The target is a peptidoglycan binding-like domain-containing protein from Streptomyces.

Target sequence: MNLLPARAAASAALTVSLLLGSAAAASAASAPAEPDLTGLSCGYDNRTPPPPVTLGAKGRTVMEARCLLTFWTGLQATEEEPRDVFGPDAESATRFFQEKRGLPGTGVVDAATWTELRHS

Starting nanobody binder, numbered sequentially along its chain: QVQLVESGGGVVQPGRSLRLSCAASGFTSSIALMGWYRQAPGKQRELVASISYRMGGTNYADSVKGRFTISRDNSKNTMYLQMNSLKPEDTAVYYCATNAFNLLAGIDYDHWGQGTQVTVSS

This is the structural model for those sequences.
Amino acid sequence: MNLLPARAAASAALTVSLLLGSAAAASAASAPAEPDLTGLSCGYDNRTPPPPVTLGAKGRTVMEARCLLTFWTGLQATEEEPRDVFGPDAESATRFFQEKRGLPGTGVVDAATWTELRHS
Amino acid sequence: QVQLVESGGGVVQPGRSLRLSCAASGFTSSIALMGWYRQAPGKQRELVASISYRMGGTNYADSVKGRFTISRDNSKNTMYLQMNSLKPEDTAVYYCATNAFNLLAGIDYDHWGQGTQVTVSS
């Protein structure tokens, strides 16, 4: 797990996101509902649960898994493993999360892992 | 936004210890990862150590493993870097940094402290 790796999460988009986050959070954030106590969500895949995610997966379900893993473990995207790719970094973060939550350390985001990722 | 304040830098002899602190304030509920980076004169900034804010997983640069320990006190929103067995090559400006995330908006961003000087003089 890396803080500020070469450019993935820290890219110029993050500077724009800071500005948008500041302005949008101030003006638009008074509108967003607080997270439901029944689960955290990043909004990329709202199924309960989403399909399992394993090494090599890509797409919106991976974005949801990585977003929740960022929140819990600090997982960051890199040039080699962007936010929509479930690669070795995401797999390792999943194993770490599973071990901390008392789940089998498979590295696969299965239904039980999804439940724990969304449980605050 | 998140604000980061470093402290604990100074001048020390080789073999001695320093403890750096990084206090986070503001919207700290968005913090996911905190870490220390360093930049020596004429060199690129490099990761020293990082810690997951919620679960405490750590990562270290090979050059500091066994000598440096990162930790956090969530009750004070403070991260620490215990630096033991300091060497002249550890001389650098040390920066506290965080990766923060807004789950509702899906926005990632980074924040950096102003840096604190660590000088290990032989």
């Amino acid at each position: 797990m890396n803080l500020l790796p070469a450019r993935a999460a820290a890219s110029a988009a993050l500077t724009v996101s800071l500005l948008l986050g500041s302005a949008a959070a101030a003006s638009a954030a008074s509108a967003p509902a607080e997270p439901d106590l029944t689960g955290l969500s990043c909004g990329y895949d709202n199924r309960t649960p989403p399909p399992p995610v394993t090494l090599g997966a890509k797409g919106r379900t991976v974005m949801e898994a990585r977003c929740l893993l960022t929140f819990w473990t600090g997982l960051q995207a890199t040039e080699e493993e962007p936010r929509d790719v479930f690669g070795p970094d995401a797999e390792s973060a999943t194993r770490f999360f599973q071990e901390k939550r008392g789940l089998p350390g498979t590295g696969v985001v299965d239904a039980a892992t999804w439940t724990e990722l969304r449980h605050s | 936004q998140v604000q980061l304040v470093e402290s604990g830098g100074g001048v020390v002899q080789p073999g001695r210890s320093l403890r750096l602190s990084c206090a986070a304030s503001g919207f700290t509920s968005s913090i996911a990862l905190m870490g220390w980076y360093r930049q020596a004169p004429g060199k690129q900034r490099e990761l020293v150590a990082s810690i997951s804010y919620r679960m405490g997983g750590t990562n270290y640069a090979d050059s500091v493993k066994g000598r440096f320990t990162i930790s956090r006190d969530n009750s004070k929103n403070t991260m620490y870097l215990q630096m033991n067995s300091l060497k002249p090559e550890d001389t650098a400006v040390y920066y506290c940094a965080t990766n923060a995330f807004n789950l509702l908006a899906g926005i990632d961003y980074d924040h950096w402290g102003q840096g604190t000087q660590v000088t290990v003089s032989s």

Every structure and binding outcome here comes from prediction rather than measurement.

## Variant 1

What happens to binding when the starting binder's Leu33 changes to Phe and Arg54 to Lys?

Result: Predicted binding goes down sharply. In the starting design, Leu33 in CDR1 rests against target Gly74 and Gln76, and Arg54 in CDR2 lies against target Phe71 and Trp72. The variant cannot be placed reliably, so its contacts are unknown. Phe may be too bulky, or Lys may be a poor substitute for arginine's flat end group beside aromatic rings. The starting design remains the running best.

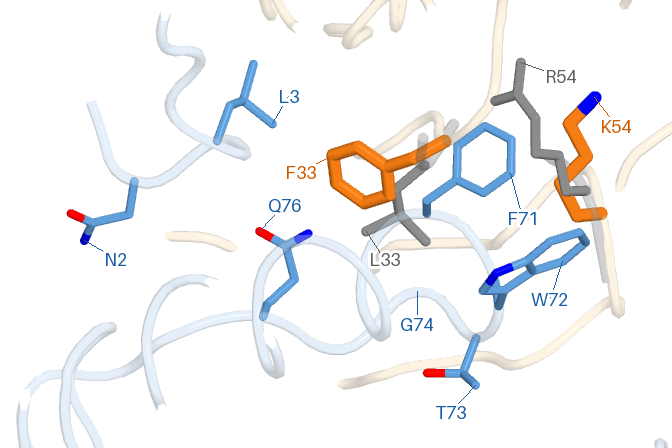
Leu33 to Phe and Arg54 to Lys, with old side chains gray, new ones orange, and target residues, including Phe71, Trp72, Gly74 and Gln76, blue. Each close-up shows one of several predicted models, with close polar atoms joined by dashes; the text goes by what most predictions agree on, which may be fewer bonds.

## Variant 2

Is the variant with Leu104 to Ala and Ile107 to Thr a stronger binder than the running best?

Result: Yes, it is predicted to be stronger. Neither original CDR3 residue has a steady target contact, and afterward only Ala104 grazes target Pro32. The binder shifts, however: its Arg54 and Asp110 gain hydrogen bonds to the backbones of target Phe71 and Asn2, respectively, and its Asn99 meets target Leu3. Trimming these hydrophobic side chains may let the loop settle better. Both mutations carry forward.

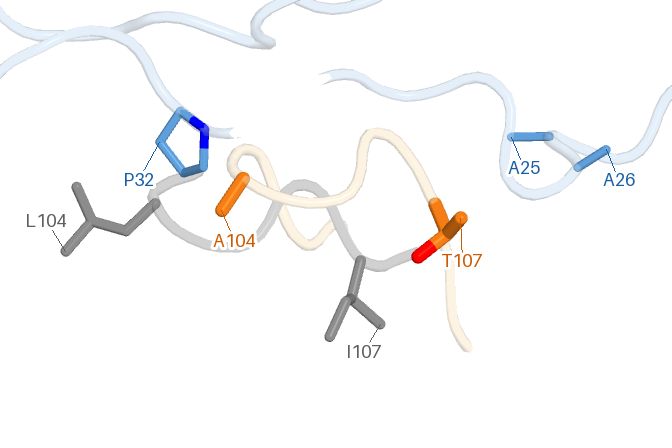
Leu104 to Ala and Ile107 to Thr, with target Ala25, Ala26 and Pro32.

## Variant 3

What is the impact of Arg54 to Ser and Phe101 to Ile on this binder's strength?

Result: Computed binding strength decreases greatly. In the running best, Arg54 lies along target Phe71 and Trp72, while Phe101 in CDR3 covers target Cys67 and Thr70. No dependable pose emerges for the variant. Ser is probably too short to replace arginine, though Ile may also contribute. Neither mutation is kept.

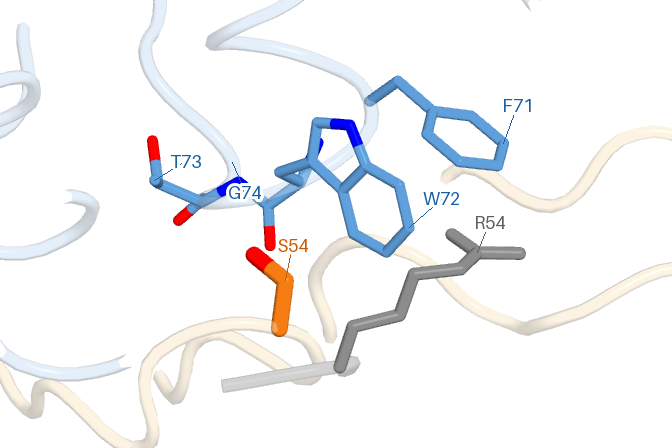
Arg54 to Ser, with target Phe71, Trp72, Thr73 and Gly74.

## Variant 4

What happens to binding in the variant with Ser52 to Thr, Arg54 to Phe and Asn59 to Tyr?

Result: It is expected to fall steeply. Before the change, binder Ser52 hydrogen-bonds to the backbone of target Trp72 and Thr73, and binder Asn59 touches target Val16. The new arrangement is uncertain. A Phe side chain cannot supply Arg54's hydrogen bond, and threonine's extra methyl may crowd the target backbone. The running best stands.

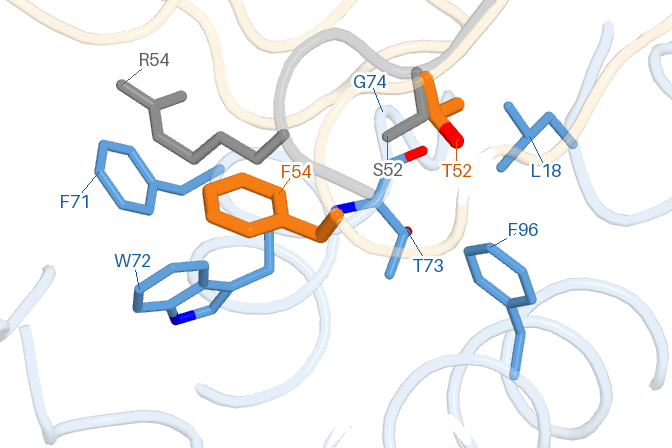
Arg54 to Phe and Ser52 to Thr, with target Phe71, Trp72, Thr73 and Phe96.

## Variant 5

Do Ala32 to Ser, Arg54 to Asn and Asn99 to Pro make a stronger binder than the running best?

Result: No, it is predicted to be far weaker. Binder Ala32 ordinarily sits against target Thr70, and binder Asn99 hydrogen-bonds to target Gln76. The variant has no trustworthy placement. Proline lacks the Asn amide and restricts the loop, while Asn54 has less reach than arginine, so several causes are plausible. All three mutations are dropped.

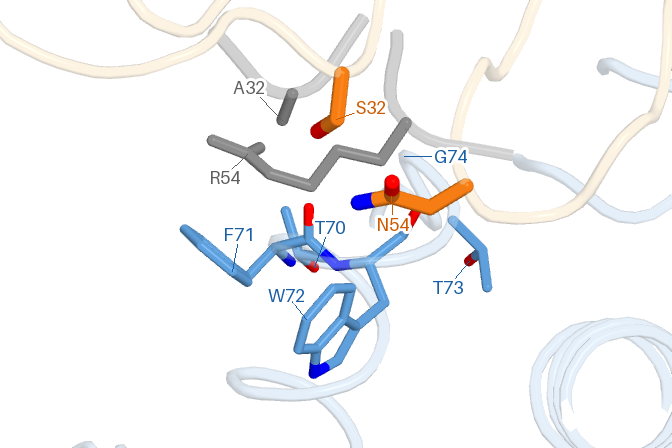
Arg54 to Asn and Ala32 to Ser, with target Thr70, Phe71 and Trp72.

## Variant 6

How do Asn59 to Leu and Ala104 to Val affect this binder's strength?

Result: Modelled binding strength decreases sharply. In the running best, Asn59 leans on target Val16 and Ala104 only brushes target Pro32. With more hydrophobic residues at both positions, no convincing complex is predicted. Such modest contacts do not explain so large a loss. Variant 2 remains the running best.

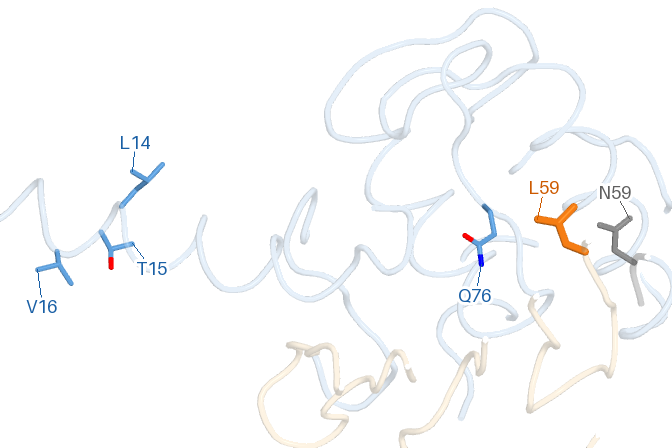
Asn59 to Leu, with target Leu14, Thr15, Val16 and Gln76.

## Variant 7

What happens to binding when the binder's Ser52 changes to His and Ala97 to Gly?

Result: Predicted binding goes down a long way. Ser52 had fitted against target Thr73, bonding to the backbone there, and Ala97 had touched target Leu3. The variant's contacts cannot be assigned. A histidine ring may not fit where a small hydroxyl does, and glycine may loosen the base of CDR3. Neither mutation carries forward.

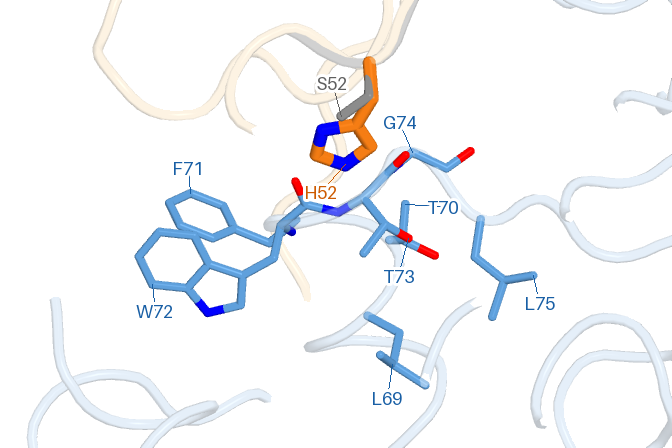
Ser52 to His, with target Phe71, Trp72, Thr73 and Gly74.

## Variant 8

Is the variant with Ser52 to Arg and Asp108 to Trp a stronger binder than the running best?

Result: No, it is computed to be much weaker. Binder Asp108 forms a salt bridge with target Arg83, which neutral Trp cannot reproduce. Arg52 puts a long chain where serine approaches the target backbone. Without a reliable pose the cause stays open, but the Thr, His and Arg variants together suggest little room at position 52. The running best is unchanged.

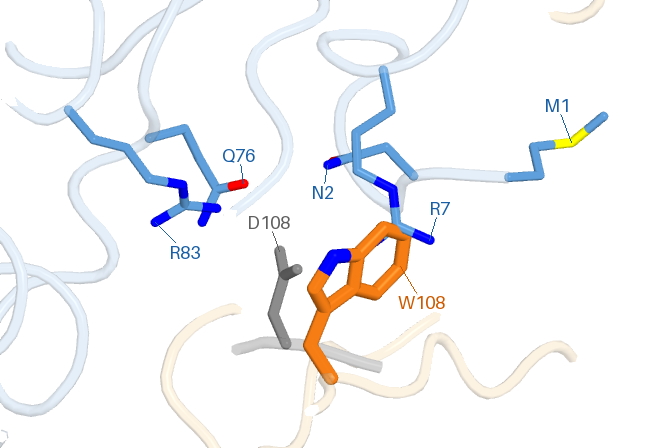
Asp108 to Trp, with target Arg7, Gln76 and Arg83.

## Variant 9

What is the impact of Ala32 to Val and Ala105 to Met on this binder's strength?

Result: Predicted binding strength increases. Where Ala32 reaches only target Thr70, Val32 also reaches Phe71 and Gly74. Position 105 has no steady contact before or after. As the pose shifts, binder Phe101 gains target Phe71, while binder Leu103 leaves target Leu40 and binder Asp110 leaves target Asn2. Fuller hydrophobic packing around Phe71 may outweigh those losses, although valine's effect is not isolated. Both mutations enter the running best.

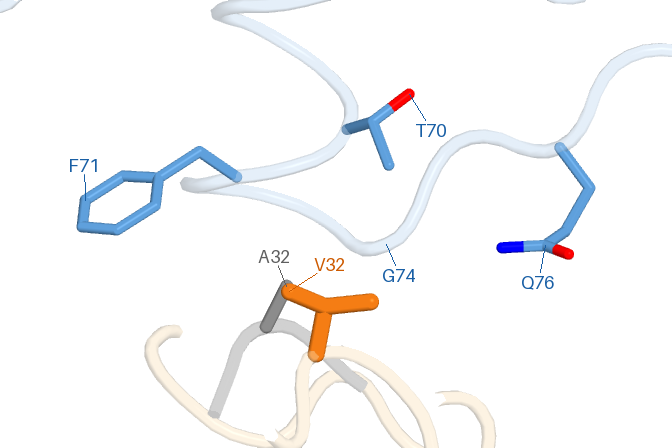
Ala32 to Val, with target Thr70, Phe71, Gly74 and Gln76.

## Variant 10

What happens to binding in the variant with Arg54 to Tyr and Asn59 to Trp?

Result: It is expected to drop heavily. In the running best, Arg54 still bonds to the backbone of target Phe71, whereas Asn59 now has no steady partner. The variant finds no well-defined position on the target. Tyr could lie against aromatic rings but may miss arginine's bonding geometry, and bulky Trp may interfere too. Both are discarded.

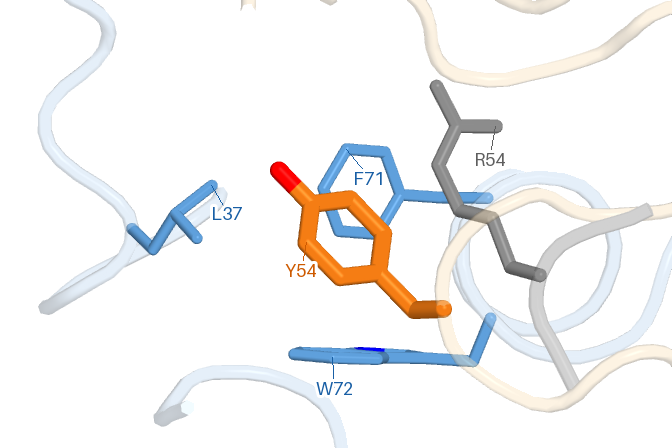
Arg54 to Tyr, with target Leu37, Phe71 and Trp72.

## Variant 11

Do Val32 to Ala and Asp108 to Glu give a stronger binder than the running best?

Result: No, it is modelled as far weaker. Ala32 keeps target Thr70 but loses Phe71 and Gly74. Binder residue 108 trades a glancing contact with target Gln76 for one with Thr70, and binder Leu103 moves from target Cys42 to Leu40 as the pose shifts. Reduced packing at position 32 may matter in this setting, but the longer acid could share responsibility. Variant 9 remains the running best.

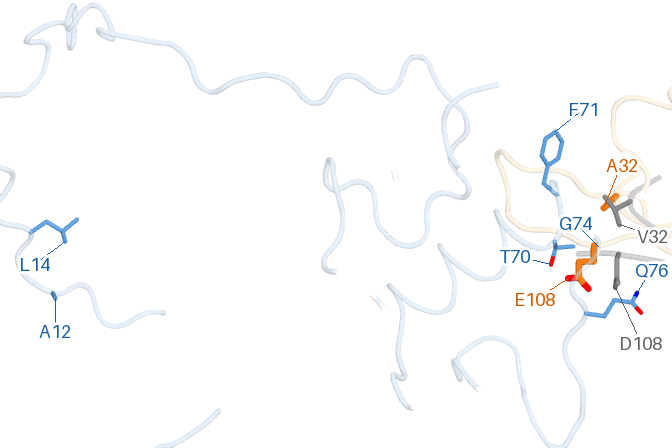
Val32 to Ala and Asp108 to Glu, with target Thr70, Phe71, Gly74 and Gln76.

## Variant 12

How do Arg54 to Leu and Leu103 to Tyr affect this binder's strength?

Result: Computed binding strength decreases greatly. Beforehand, binder Leu103 nestles against target Cys42 and Phe71, and binder Arg54 engages Phe71 and Trp72. Afterward, the pose is too uncertain to read. Leu54 has no side-chain hydrogen-bond donor, and Tyr103 may be too large or polar for its hydrophobic patch. Neither is retained.

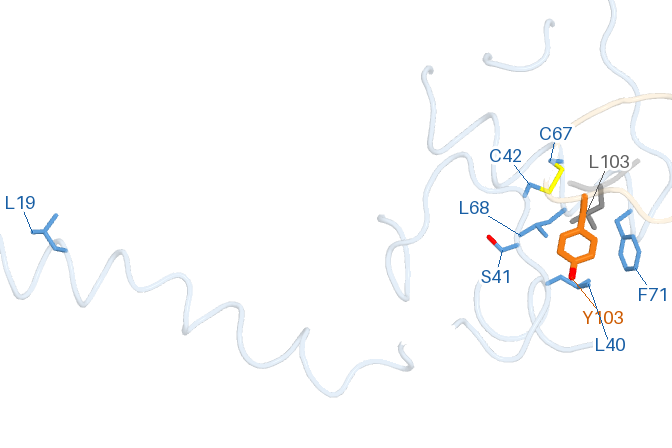
Leu103 to Tyr, with target Leu40, Cys42, Cys67 and Phe71.

## Variant 13

What happens to binding with the binder mutations Asn99 to Thr, Asp108 to Glu and Tyr109 to Thr?

Result: Predicted binding stays about level. Thr99 only skims target Gln76, losing asparagine's hydrogen bond, but Glu108 now makes one to Gln76, which may compensate. Position 109 has no steady contact either way, and the shifted pose returns binder Leu103 to target Leu40. Glu108 therefore seems tolerable in this combination. The running best does not change.

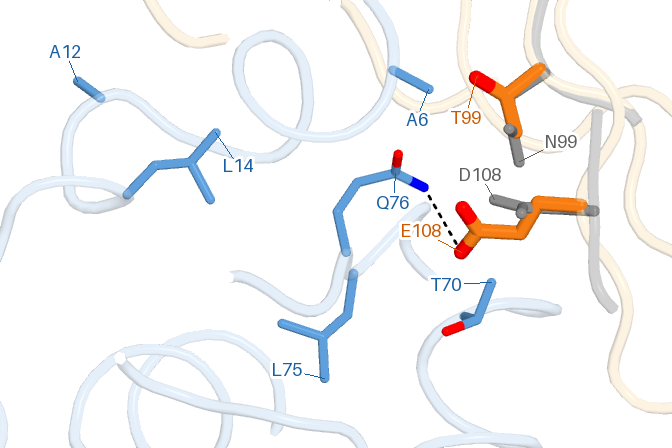
Asp108 to Glu and Asn99 to Thr, with target Thr70, Leu75 and Gln76.

## Variant 14

Is the variant with Val32 to Ala, Ala100 to Thr and Phe101 to Val a stronger binder than the running best?

Result: Yes, it is expected to be stronger. Ala32 gives up target Gly74 and Val101 gives up target Cys67, yet both still contact Thr70 and Phe71. Position 100 remains without a steady partner. In the shifted pose, the backbone of binder Gly106 hydrogen-bonds to target Tyr44, binder Asn99 settles against target Gln76, and binder Leu103 exchanges target Cys42 for Leu40.

Unlike in variant 11, Ala32 reaches Phe71, perhaps because the smaller residue at 101 lets the loops sit differently. All three mutations carry forward, with no single one shown to be responsible.

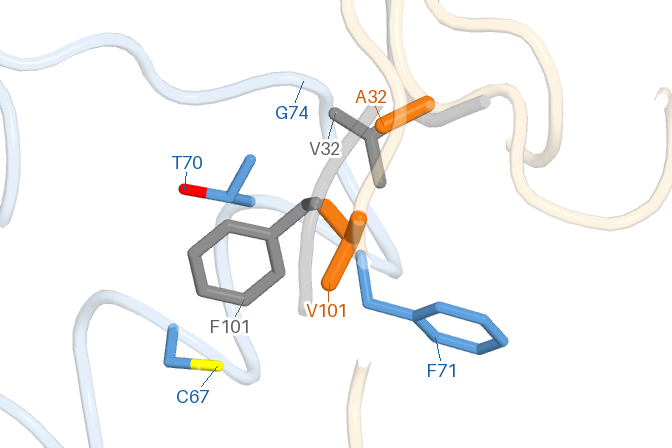
Val32 to Ala and Phe101 to Val, with target Cys67, Thr70, Phe71 and Gly74.

## Variant 15

What is the impact of Asn99 to Thr, Met105 to Arg and Asp110 to Arg on this binder's strength?

Result: Modelled binding strength is essentially unaffected. The pose moves, but Thr99 preserves the hydrogen bond to target Gln76, and Arg105, like Met, only brushes target Cys42 and Tyr44. Reversing the charge at binder position 110 replaces a salt bridge to target Arg7 with a hydrogen bond to Gln76, possibly an even trade. Variant 14 stays the running best.

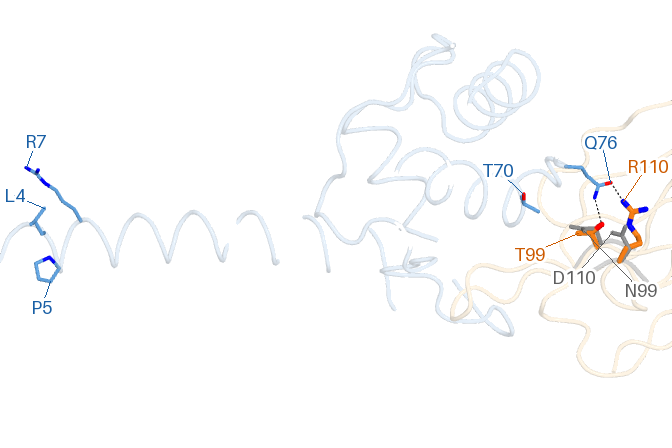
Asp110 to Arg and Asn99 to Thr, with target Arg7, Thr70 and Gln76.

## Variant 16

What happens to binding when the binder's Asn99 changes to Leu and Leu103 to Lys?

Result: It is predicted to go down sharply. In a shifted pose, Leu99 loses the hydrogen bond to target Gln76 and merely grazes Thr70. Lys103 holds no steady contact, whereas leucine lay against target Leu40 and Phe71. Both changes look chemically mismatched: a nonpolar chain replaces a hydrogen-bonding one, and a charged chain replaces one suited to a greasy patch. Neither is kept.

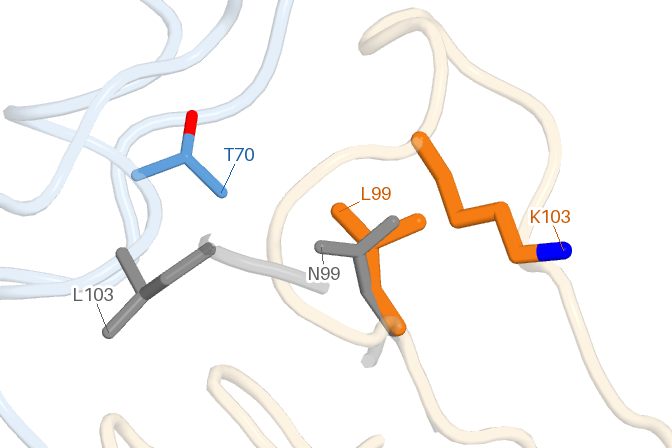
Leu103 to Lys and Asn99 to Leu, with target Thr70.

## Variant 17

Do Asn59 to Leu and Ala104 to Val, applied to the current running best, make a stronger binder?

Result: No, it is computed to be far weaker. Binder Asn59 has only a faint contact with target Met1, and binder Ala104 has no steady one. As in variant 6, the pair leaves no credible pose, and the contacts do not explain why. The mutations are set aside.

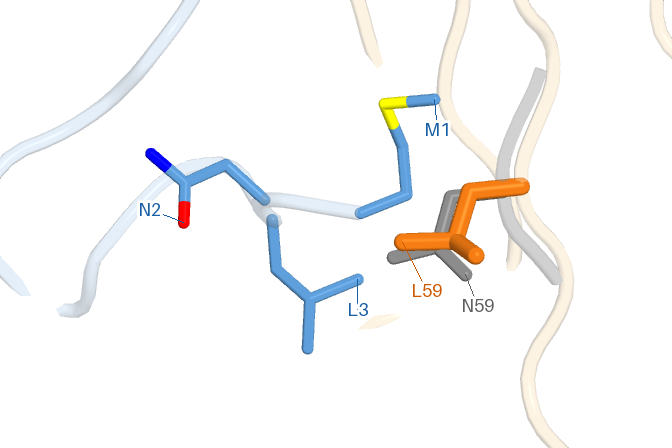
Asn59 to Leu, with target Met1, Asn2 and Leu3.

## What this target wants

The best design overall is variant 14, predicted to bind far better than the start. Its net mutations, all in CDR3, are Ala100 to Thr, Phe101 to Val, Leu104 to Ala, Ala105 to Met and Ile107 to Thr.

Final sequence: QVQLVESGGGVVQPGRSLRLSCAASGFTSSIALMGWYRQAPGKQRELVASISYRMGGTNYADSVKGRFTISRDNSKNTMYLQMNSLKPEDTAVYYCATNTVNLAMGTDYDHWGQGTQVTVSS

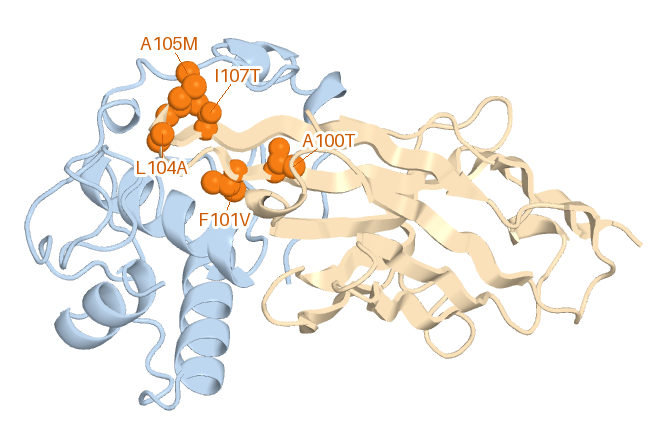
The final complex, with the target pale blue, the binder pale orange and side chains that differ from the start as orange spheres.

The predictions favor a binder that grips the target from Thr70 to Gln76. In CDR2, small, polar Ser52 and long Arg54 hydrogen-bond to the backbone of that stretch. Flexible, hydrophobic binder Met55, never varied, lies against target Trp72, Phe96, Phe97, Lys100 and Arg101. Compact nonpolar side chains at binder positions 32, 101 and 103 gather around target Phe71, with the preferred size at 32 apparently depending on the rest of the design. Binder Leu33 covers target Leu3, Gly74 and Gln76.

Around this core, the models favor a hydrogen-bond partner for target Gln76, such as Asn or Thr at binder position 99. Binder Tyr37 bonds to the backbone of target Leu4, and the backbone of binder Gly106 to target Tyr44. Binder Asp108 pairs with target Arg7 and Arg83, and binder Asp110 with Arg7, though Asp110 appears replaceable.

Because mutations always come in groups, the cautions are inferences. The predictions argue against replacing binder Arg54, enlarging Ser52, putting Lys or Tyr at 103, or removing the polar side chain at 99. They also disfavor bulky hydrophobic residues at 59, including Leu paired with Val104.